# Editing a minibinder against a bacterial PTS sugar transporter subunit IIA

Target, PTS sugar transporter subunit IIA: MNSFSKDTFLTTEEVARLLGLPEVTVQRWEHQGKIPYKIINGQVSFKKSEIIRWAKAHDLTIREKHGKSKDLISEHLLTDAIVAGGIYHNIDGDDVYTVFHNALNNLGFIDKKDHDRVFDELLNREELASTGIGNGIAIPHTRNRLDLNLSYAHVAIIFLNKPLPFNAIDGKPVTVLFMIFTTSVKEHLKMLSRISFVLQKSQLKEMLTGDIEDQNLITQIKQIESDAR

Starting binder, 80 residues: MISFIIKILNFDPNANDARSEAKMKKIESADPEDFAELVLELADELEDEADGADDDDQEDLEIMVLAVIRFAFWRRSSSS

Modelled complex:
């Protein structure tokens, strides 16, 4: 495979697919000058070999296997899922119903045909028992596993514009959601345990309540998750 | 406190065996600093059970893991 990537140039969308990220995330890094690119015929283009080297230098996962690794549990399961799911800011709503609706409208990895099913299953799960784990954090997920045609787990980190009553265990309102989409029961149980491990670290608690750059948050989560093994 | 959390989260220890009771006792007796690792151990132990589980059993396993997670966070906030 050593000759696979010579002189290959990618579009923004193809880079997003290669990295397992939302296209808007790659666009933001492009505008911030944080990802290497070239202008060819007035269009932003990315040299694949440079993206792979850049991604490895920033501890990002490359999806070179065409994304069909359902049987693998990554050393960085949570981090890889967050990279795939994305980080979203300023999500509005005064109740869970509205917040879940607005959050889902932002998730590009959920096909529109599945939005109503996902929305209903998130609400059904939340009505059984709150996923609010305290400290302003909830971990919403569907009650019944849905076939969303995902090749790997996705976790969306969703920062709310204002605190949301969520019946969390500590009685405090929620400001951050970790919305979880997994591909198997085994992956789901492991994801819950990884989230719990990472979120119990005090340094992350403070980062989630302040203004933090998305990449710094991802890097810190990866560092902590590496300690979980 | 574990049995209170189990009852509120609709987890039935009588529907499980002595292993489930042992897991909950281990968590009840642990220091808050150990909860993160104990949740990882719980998830590893339950992965083998999930391989043969039907849909209802899988939901019960998720509910148990989430209950332990919520209890761990509750214990940690109460000890501060």
């Amino acid at each position: 495979m050593n000759s696979f990537s010579k002189d290959t140039f990618l579009t923004t969308e193809e880079v997003a697919r290669l990295l397992g990220l939302p296209e808007v995330t790659v666009q933001r890094w492009e505008h911030q000058g944080k990802i290497p690119y070239k202008i060819i015929n007035g269009q932003v283009s990315f040299k694949k070999s440079e993206i792979i080297r850049w991604a490895k230098a920033h501890d990002l996962t490359i999806r070179e296997k065409h994304g069909k690794s359902k049987d693998l549990i990554s050393e960085h399961l949570l981090t890889d899922a967050i990279v795939a799911g994305g980080i979203y800011h300023n999500i509005d709503g005064d109740d869970v119903y509205t917040v879940f609706h607005n959050a889902l409208n932002n998730l590009g990895f959920i096909d529109k045909k599945d939005h109503d099913r996902v929305f209903d299953e998130l609400l059904n799960r939340e009505e059984l028992a709150s996923t609010g784990i305290g400290n302003g954090i909830a971990i919403p997920h569907t009650r019944n596993r849905l076939d969303l045609n995902l090749s790997y787990a996705h976790v969306a980190i969703i920062f709310l514009n204002k605190p949301l009553p969520f019946n969390a265990i500590d009685g405090k309102p929620v400001t951050v959601l970790f919305m979880i989409f997994t591909t198997s029961v085994k992956e789901h149980l492991k994801m819950l345990s990884r989230i719990s491990f990472v979120l119990q670290k005090s340094q992350l608690k403070e980062m989630l309540t302040g203004d933090i750059e998305d990449q710094n948050l991802i890097t810190q989560i990866k560092q902590i998750e590496s300690d979980a093994r | 406190m574990i049995s209170f959390i189990i009852k509120i989260l609709n987890f039935d220890p009588n529907a499980n065996d002595a292993r489930s009771e042992a897991k909950m006792k281990k968590i009840e007796s642990a220091d808050p600093e150990d909860f993160a690792e104990l949740v990882l151990e719980l998830a590893d132990e339950l992965e083998d059970e999930a391989d043969g589980a039907d849909d209802d059993d899988q939901e019960d396993l998720e509910i148990m893991v989430l209950a332990v997670i919520r209890f761990a966070f509750w214990r940690r906030s109460s000890s501060s």

The binder's third and fourth helices lie against a target helix running from Val185 to Gln200, and against loops carrying the target's Thr131, Ile133, Ile139, Arg143 and Ile169. All structures and binding effects here are computed, not measured. Each trial edits the parent, meaning the best binder so far.

## Leu61Ala/Val65Ile/Ile69Leu

In helix 4, Leu61 grazes the target's Leu189, Val65 meets its Leu192, and Ile69 contacts its Ile133, Leu192 and Ser196. Per the model, binding moves downward after these edits, and the parent stays. The variant has no reliable placement. All three residues remain hydrophobic, so shape may matter here.

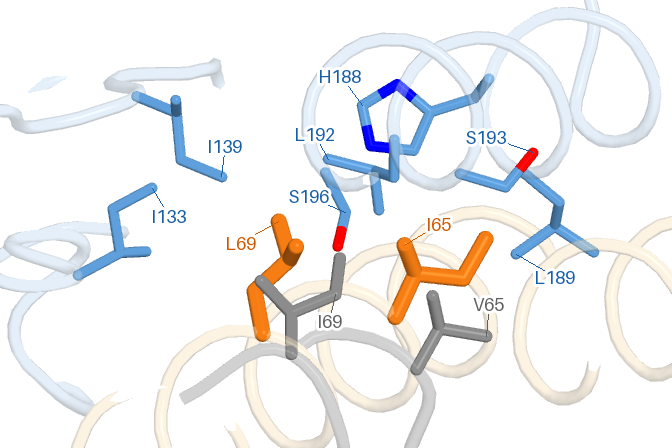
Ile69Leu and Val65Ile, laid onto the parent's pose near target Ile133, Leu192 and Ser196, with old side chains gray, new ones orange and target residues blue. In every panel, a dashed line is a polar contact in that particular model; the discussion ignores those that don't recur across predictions.

## Leu40Phe

Leu40, in helix 3, nestles among the target's Ser193, Arg194, Phe197 and Ala228. In silico, Leu40Phe should lower affinity, so it is dropped. No dependable pose emerges; a rigid aromatic ring may be too bulky for this spot.

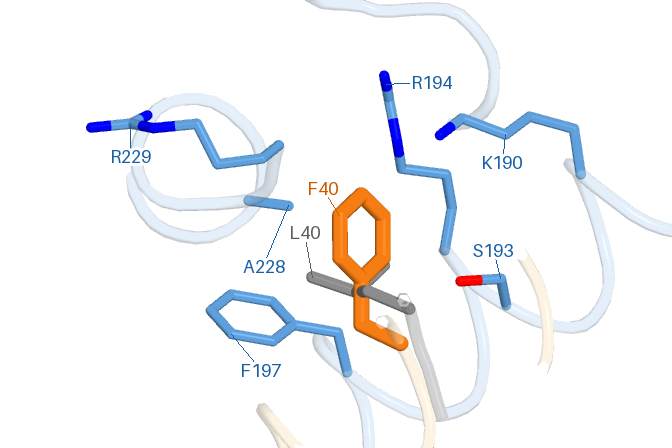
Leu40Phe beside target Ser193, Arg194, Phe197 and Ala228.

## Glu47Gln/Asp51Glu/Arg70Phe

In helix 3, Glu47 rests against the target's Lys186, while Asp51 has no steady partner. Arg70, in helix 4, hydrogen-bonds to the backbone of target Ser130 and touches Ile133 and Ile169. The edits probably leave the binder holding more tightly, as modelled, and this variant becomes the parent.

Gln47 adds a hydrogen bond to the backbone of target Lys186, and the longer Glu51 just reaches that lysine. Phe70 lies against target Ser130, Thr131, Ile133 and Ile169. Glutamine's amide can donate a hydrogen bond where glutamate cannot, which may help, but no edit is isolated.

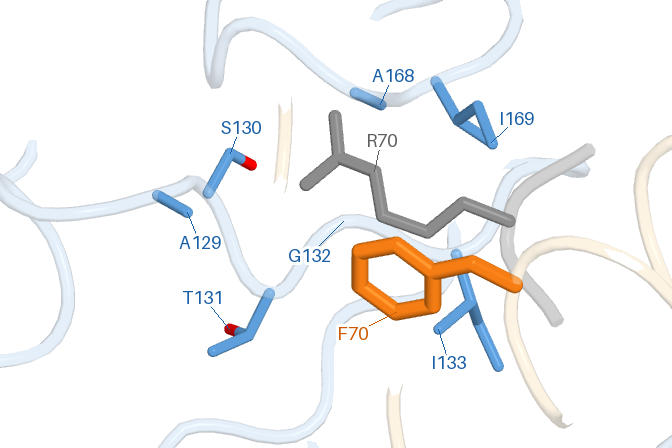
Arg70Phe beside target Ser130, Thr131, Ile133 and Ile169.

## Leu66Ser

Leu66, in helix 4, touches the target's His141 and Leu192 in this parent. Against the target, the Leu66Ser form is predicted to perform far worse and is discarded. Its placement is uncertain. A small polar serine probably leaves a hydrophobic space unfilled.

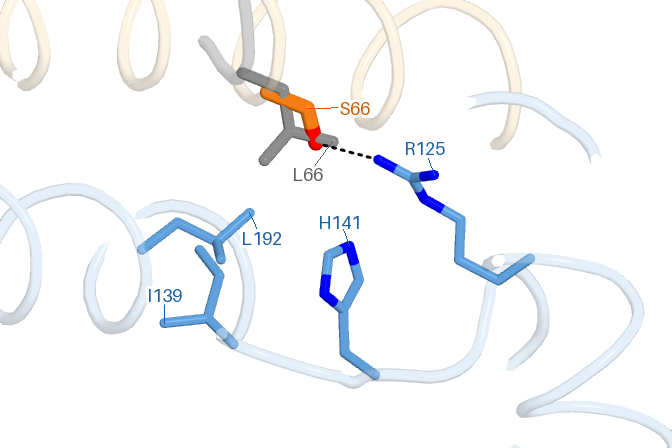
Leu66Ser near target Ile139, His141 and Leu192.

## Phe73Gln

Phe73, late in helix 4, sits against the target's Ile133, Ser196, Leu199 and Gln200. The computed effect of Phe73Gln is strongly detrimental, so Phe73 stays. The variant finds no convincing pose, plausibly because a polar amide cannot replace the ring's broad nonpolar surface.

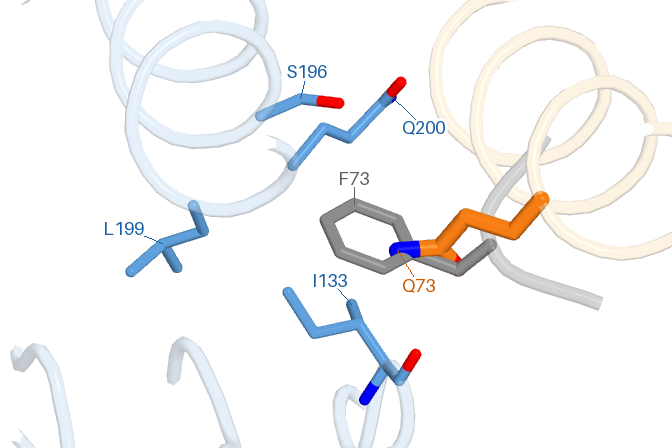
Phe73Gln among target Ile133, Ser196, Leu199 and Gln200.

## Asp44Gly

Asp44, in helix 3, forms a salt bridge with the target's Lys190. With Asp44Gly assessed, the binder is expected to underperform the parent by a wide margin, and the edit is rejected. No trustworthy complex results. Glycine removes the charge and can also loosen a helix; either could be responsible.

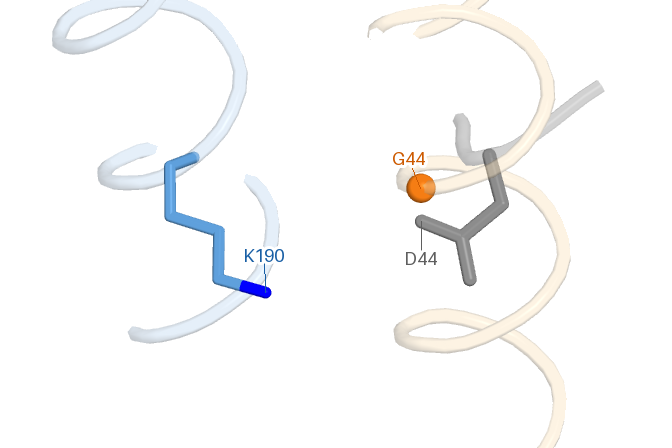
Asp44Gly beside target Lys190.

## Asp60Asn

Asp60, in helix 4, makes no steady contact with the target. Per the model, binding moves upward after Asp60Asn, which is carried forward. Asn60 has no steady partner either, so contacts do not explain the gain. Removing a charge from this acidic stretch might ease repulsion within the binder.

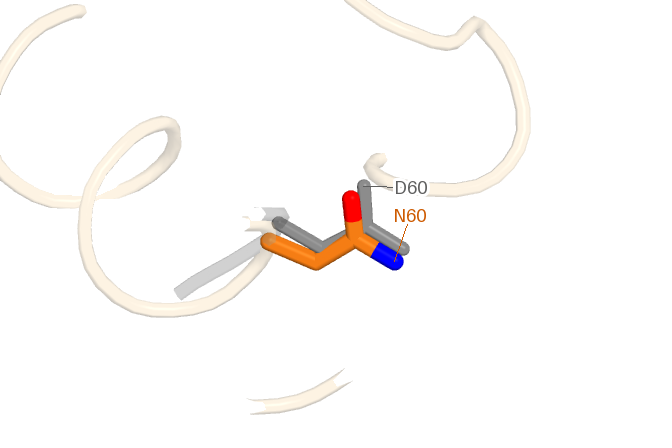
Asp60Asn, with no target residue close enough to be drawn.

## Glu59Met/Ile69Leu/Ser77Pro

Along helix 4, Glu59 forms a salt bridge with the target's Arg143, Ile69 meets its Leu192 and Ser196, and Ser77 brushes its Asn135 and Asp170. In silico, these edits should lower affinity sharply, and none is kept. The pose is unresolved. Proline may disrupt the helix end, and Ile69Leu again appears in a losing set, but blame cannot be assigned.

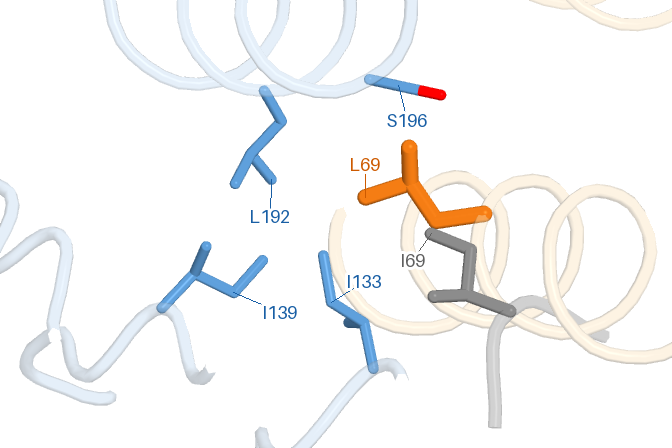
Ile69Leu near target Ile133, Leu192 and Ser196.

## Phe70Arg

The binder's Phe70 lies against the target's Thr131, Gly132, Ile133 and Ile169. Restoring arginine probably tightens binding, according to the prediction, and this variant becomes the parent.

Arg70 touches target Ile133 and Ile169, without its original hydrogen bond. Elsewhere, binder Leu46 and Leu61 settle against target Leu189, and binder Ala50 against target Lys186, while a few other contacts lapse. Arginine's long stem may supply enough nonpolar contact while its tip stays solvated. The earlier triple edit therefore probably owes its gain to position 47, 51 or both.

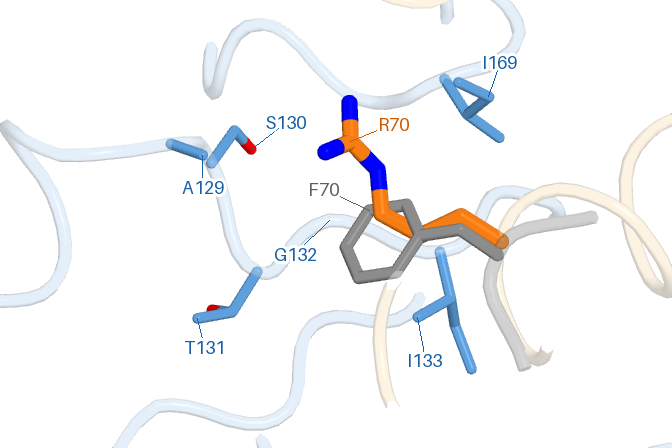
Phe70Arg beside target Thr131, Gly132, Ile133 and Ile169.

## Ala43Ser/Glu59Lys/Leu66Phe

The binder's Ala43 lightly touches target Leu189 and Ser193, Glu59 pairs with target Arg143, and Leu66 now contacts target Thr131 and Ile139. This form is predicted to perform on a par with the parent, which stays.

Ser43 hydrogen-bonds to the backbone of target Leu189 and Lys190. Lys59 brings a like charge near target Arg143 but hydrogen-bonds to Asn144. Phe66 extends its position's reach to target Ser130 and Ile133. Each edit may be harmless, or their effects may cancel.

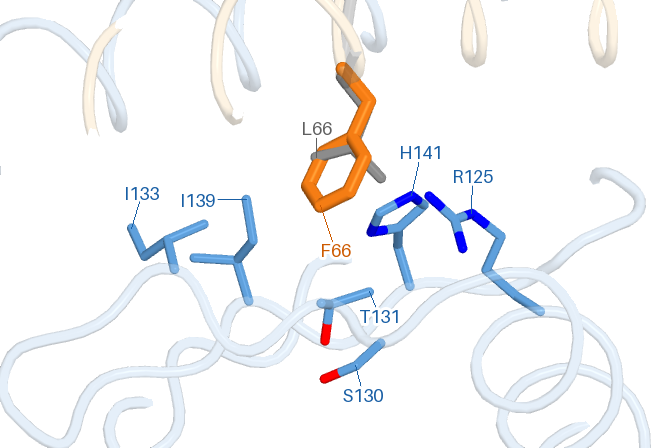
Leu66Phe near target Thr131, Ile133 and Ile139, with the parent laid onto the new pose.

## Leu9Ile/Ala50Leu/Phe73Pro

Leu9, in helix 1, has no steady target contact. The binder's Ala50 meets target Val185 and Lys186, and Phe73 meets target Ile133, Leu199 and Gln200. The modelled effect of these edits is severely detrimental, and all are dropped. No reliable pose remains. Proline is a likely culprit, since it removes the ring and disrupts helical hydrogen bonding, though Leu50 could also crowd the interface.

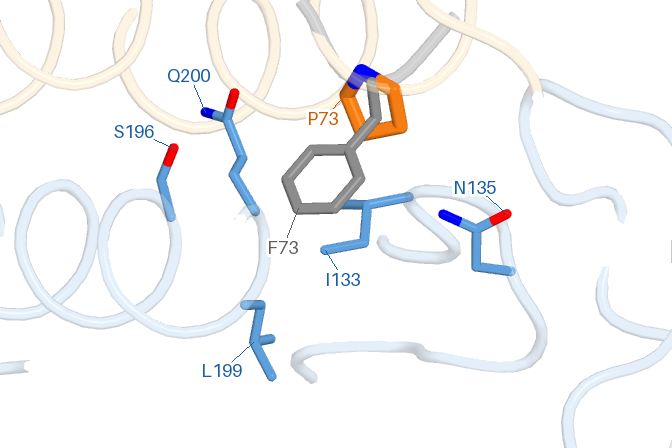
Phe73Pro, laid onto the parent's pose near target Ile133, Leu199 and Gln200.

## Arg70Glu

The binder's Arg70 leans on the target's Ile133 and Ile169. On assessment, Arg70Glu is expected to fall far short of the parent, so arginine stays. The variant cannot be placed with confidence. Since uncharged phenylalanine is workable here, the likely problem is a shorter, acidic side chain beside nonpolar residues and backbone carbonyls.

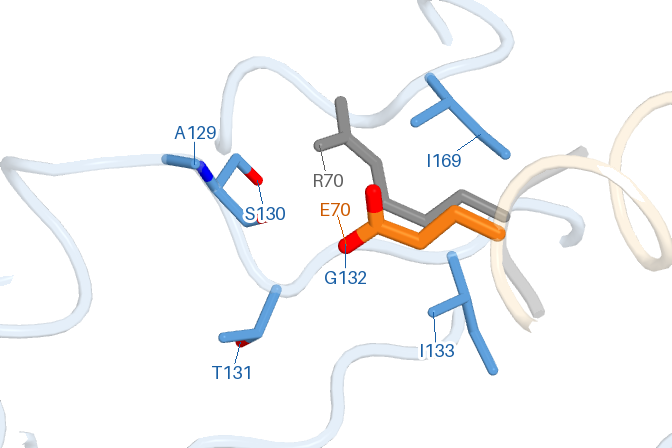
Arg70Glu beside target Ser130, Ile133 and Ile169.

## Glu59Lys

The binder's Glu59 forms its salt bridge with target Arg143. Per the model, binding moves neither up nor down after Glu59Lys alone, and the parent is retained. Lys59 sits near the like-charged Arg143 but hydrogen-bonds to target Asn144. The salt bridge appears dispensable, perhaps because the new bond compensates.

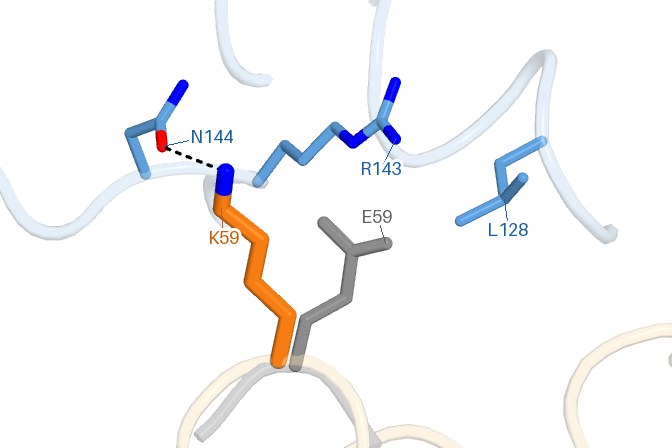
Glu59Lys near target Arg143 and Asn144.

## Leu66Trp

The binder's Leu66 contacts target Thr131 and Ile139. In silico, Leu66Trp should leave affinity about the same, and it is not adopted. Trp66 also reaches target Ile133 and His141, while binder Gln47 loses its backbone hydrogen bond and binder Glu62 leaves target His188. The site seems to need hydrophobic bulk, with no net reward for exceeding leucine.

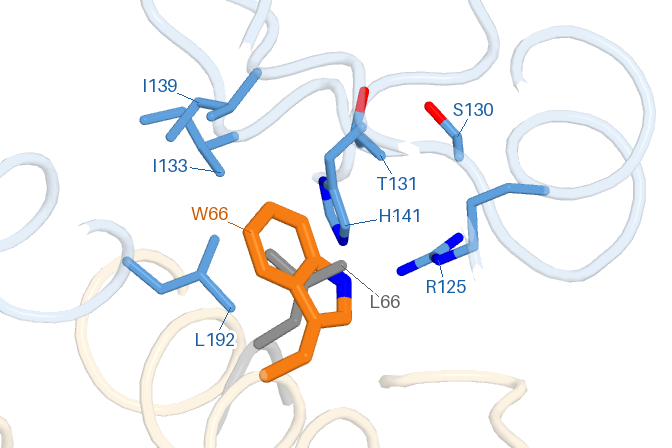
Leu66Trp among target Thr131, Ile133, Ile139 and His141.

## Ala43Asn

Ala43, in helix 3, only skims the target's Leu189 and Ser193. Ala43Asn probably leaves the binder holding far less tightly, as computed, so it is discarded. Asn43 hydrogen-bonds to target Ser193, but the salt bridge from binder Asp44 to target Lys190 disappears, as do contacts made by binder Val39 and Leu46. New contacts elsewhere do not compensate. Serine is tolerated in an earlier combination, which suggests that asparagine is too large and shifts the helix.

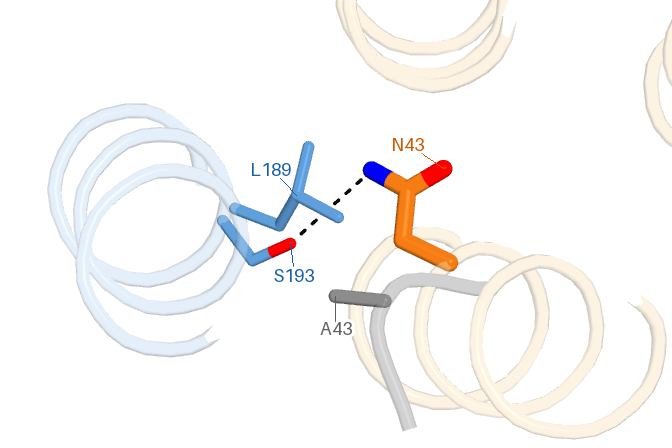
Ala43Asn beside target Leu189 and Ser193.

## Leu46Phe/Gln47Asp/Gln58Tyr

The binder's Leu46 rests on target Leu189, Gln47 hydrogen-bonds to the backbone of target Lys186, and Gln58 touches target Val185. Against the target, this form is predicted to perform much worse than the parent, which stands. Its pose is undetermined. Aspartate cannot donate glutamine's hydrogen bond, and the added rings may crowd the interface, but these causes are not separated.

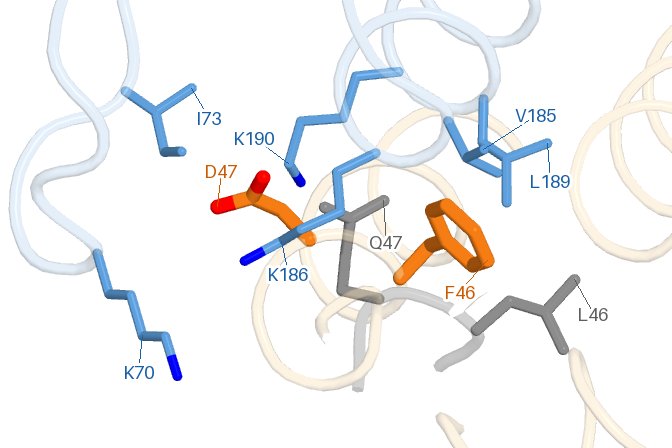
Gln47Asp and Leu46Phe, laid onto the parent's pose near target Val185, Lys186, Leu189 and Lys190.

## The resulting design

The best design carries Glu47Gln/Asp51Glu/Asp60Asn: MISFIIKILNFDPNANDARSEAKMKKIESADPEDFAELVLELADELQDEAEGADDDDQENLEIMVLAVIRFAFWRRSSSS

It is predicted to bind far better than the starting design, with a confidently modelled interface in which binder Glu51 forms a salt bridge with target Lys186.

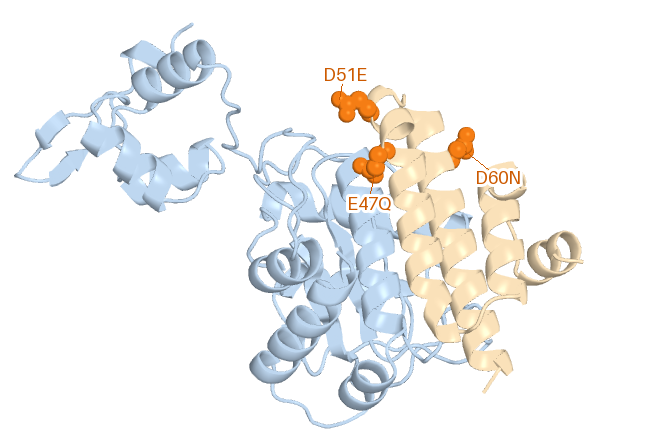
The whole final complex, target pale blue and binder pale orange, with side chains that differ from the start as orange spheres.

## What this target wants from a binder

On binder helix 4, the predictions favor Phe73 against target Ile133 and Leu199, leucine or a larger hydrophobe at 66, and arginine at 70 ahead of phenylalanine. Val65 and Ile69, against target Leu192, are best retained, although neither is tested alone. Position 59 accepts either charge, and position 60 does better with asparagine than aspartate.

On helix 3, they favor leucine at 40, a small residue at 43, Asp44 facing target Lys190, and Gln47 and Glu51, tested only together, beside target Lys186.

They disfavor serine at 66, glutamine at 73, glutamate at 70, glycine at 44 and extra bulk such as Phe40 or Asn43. Proline in helix 4 appears only in combinations predicted to do badly.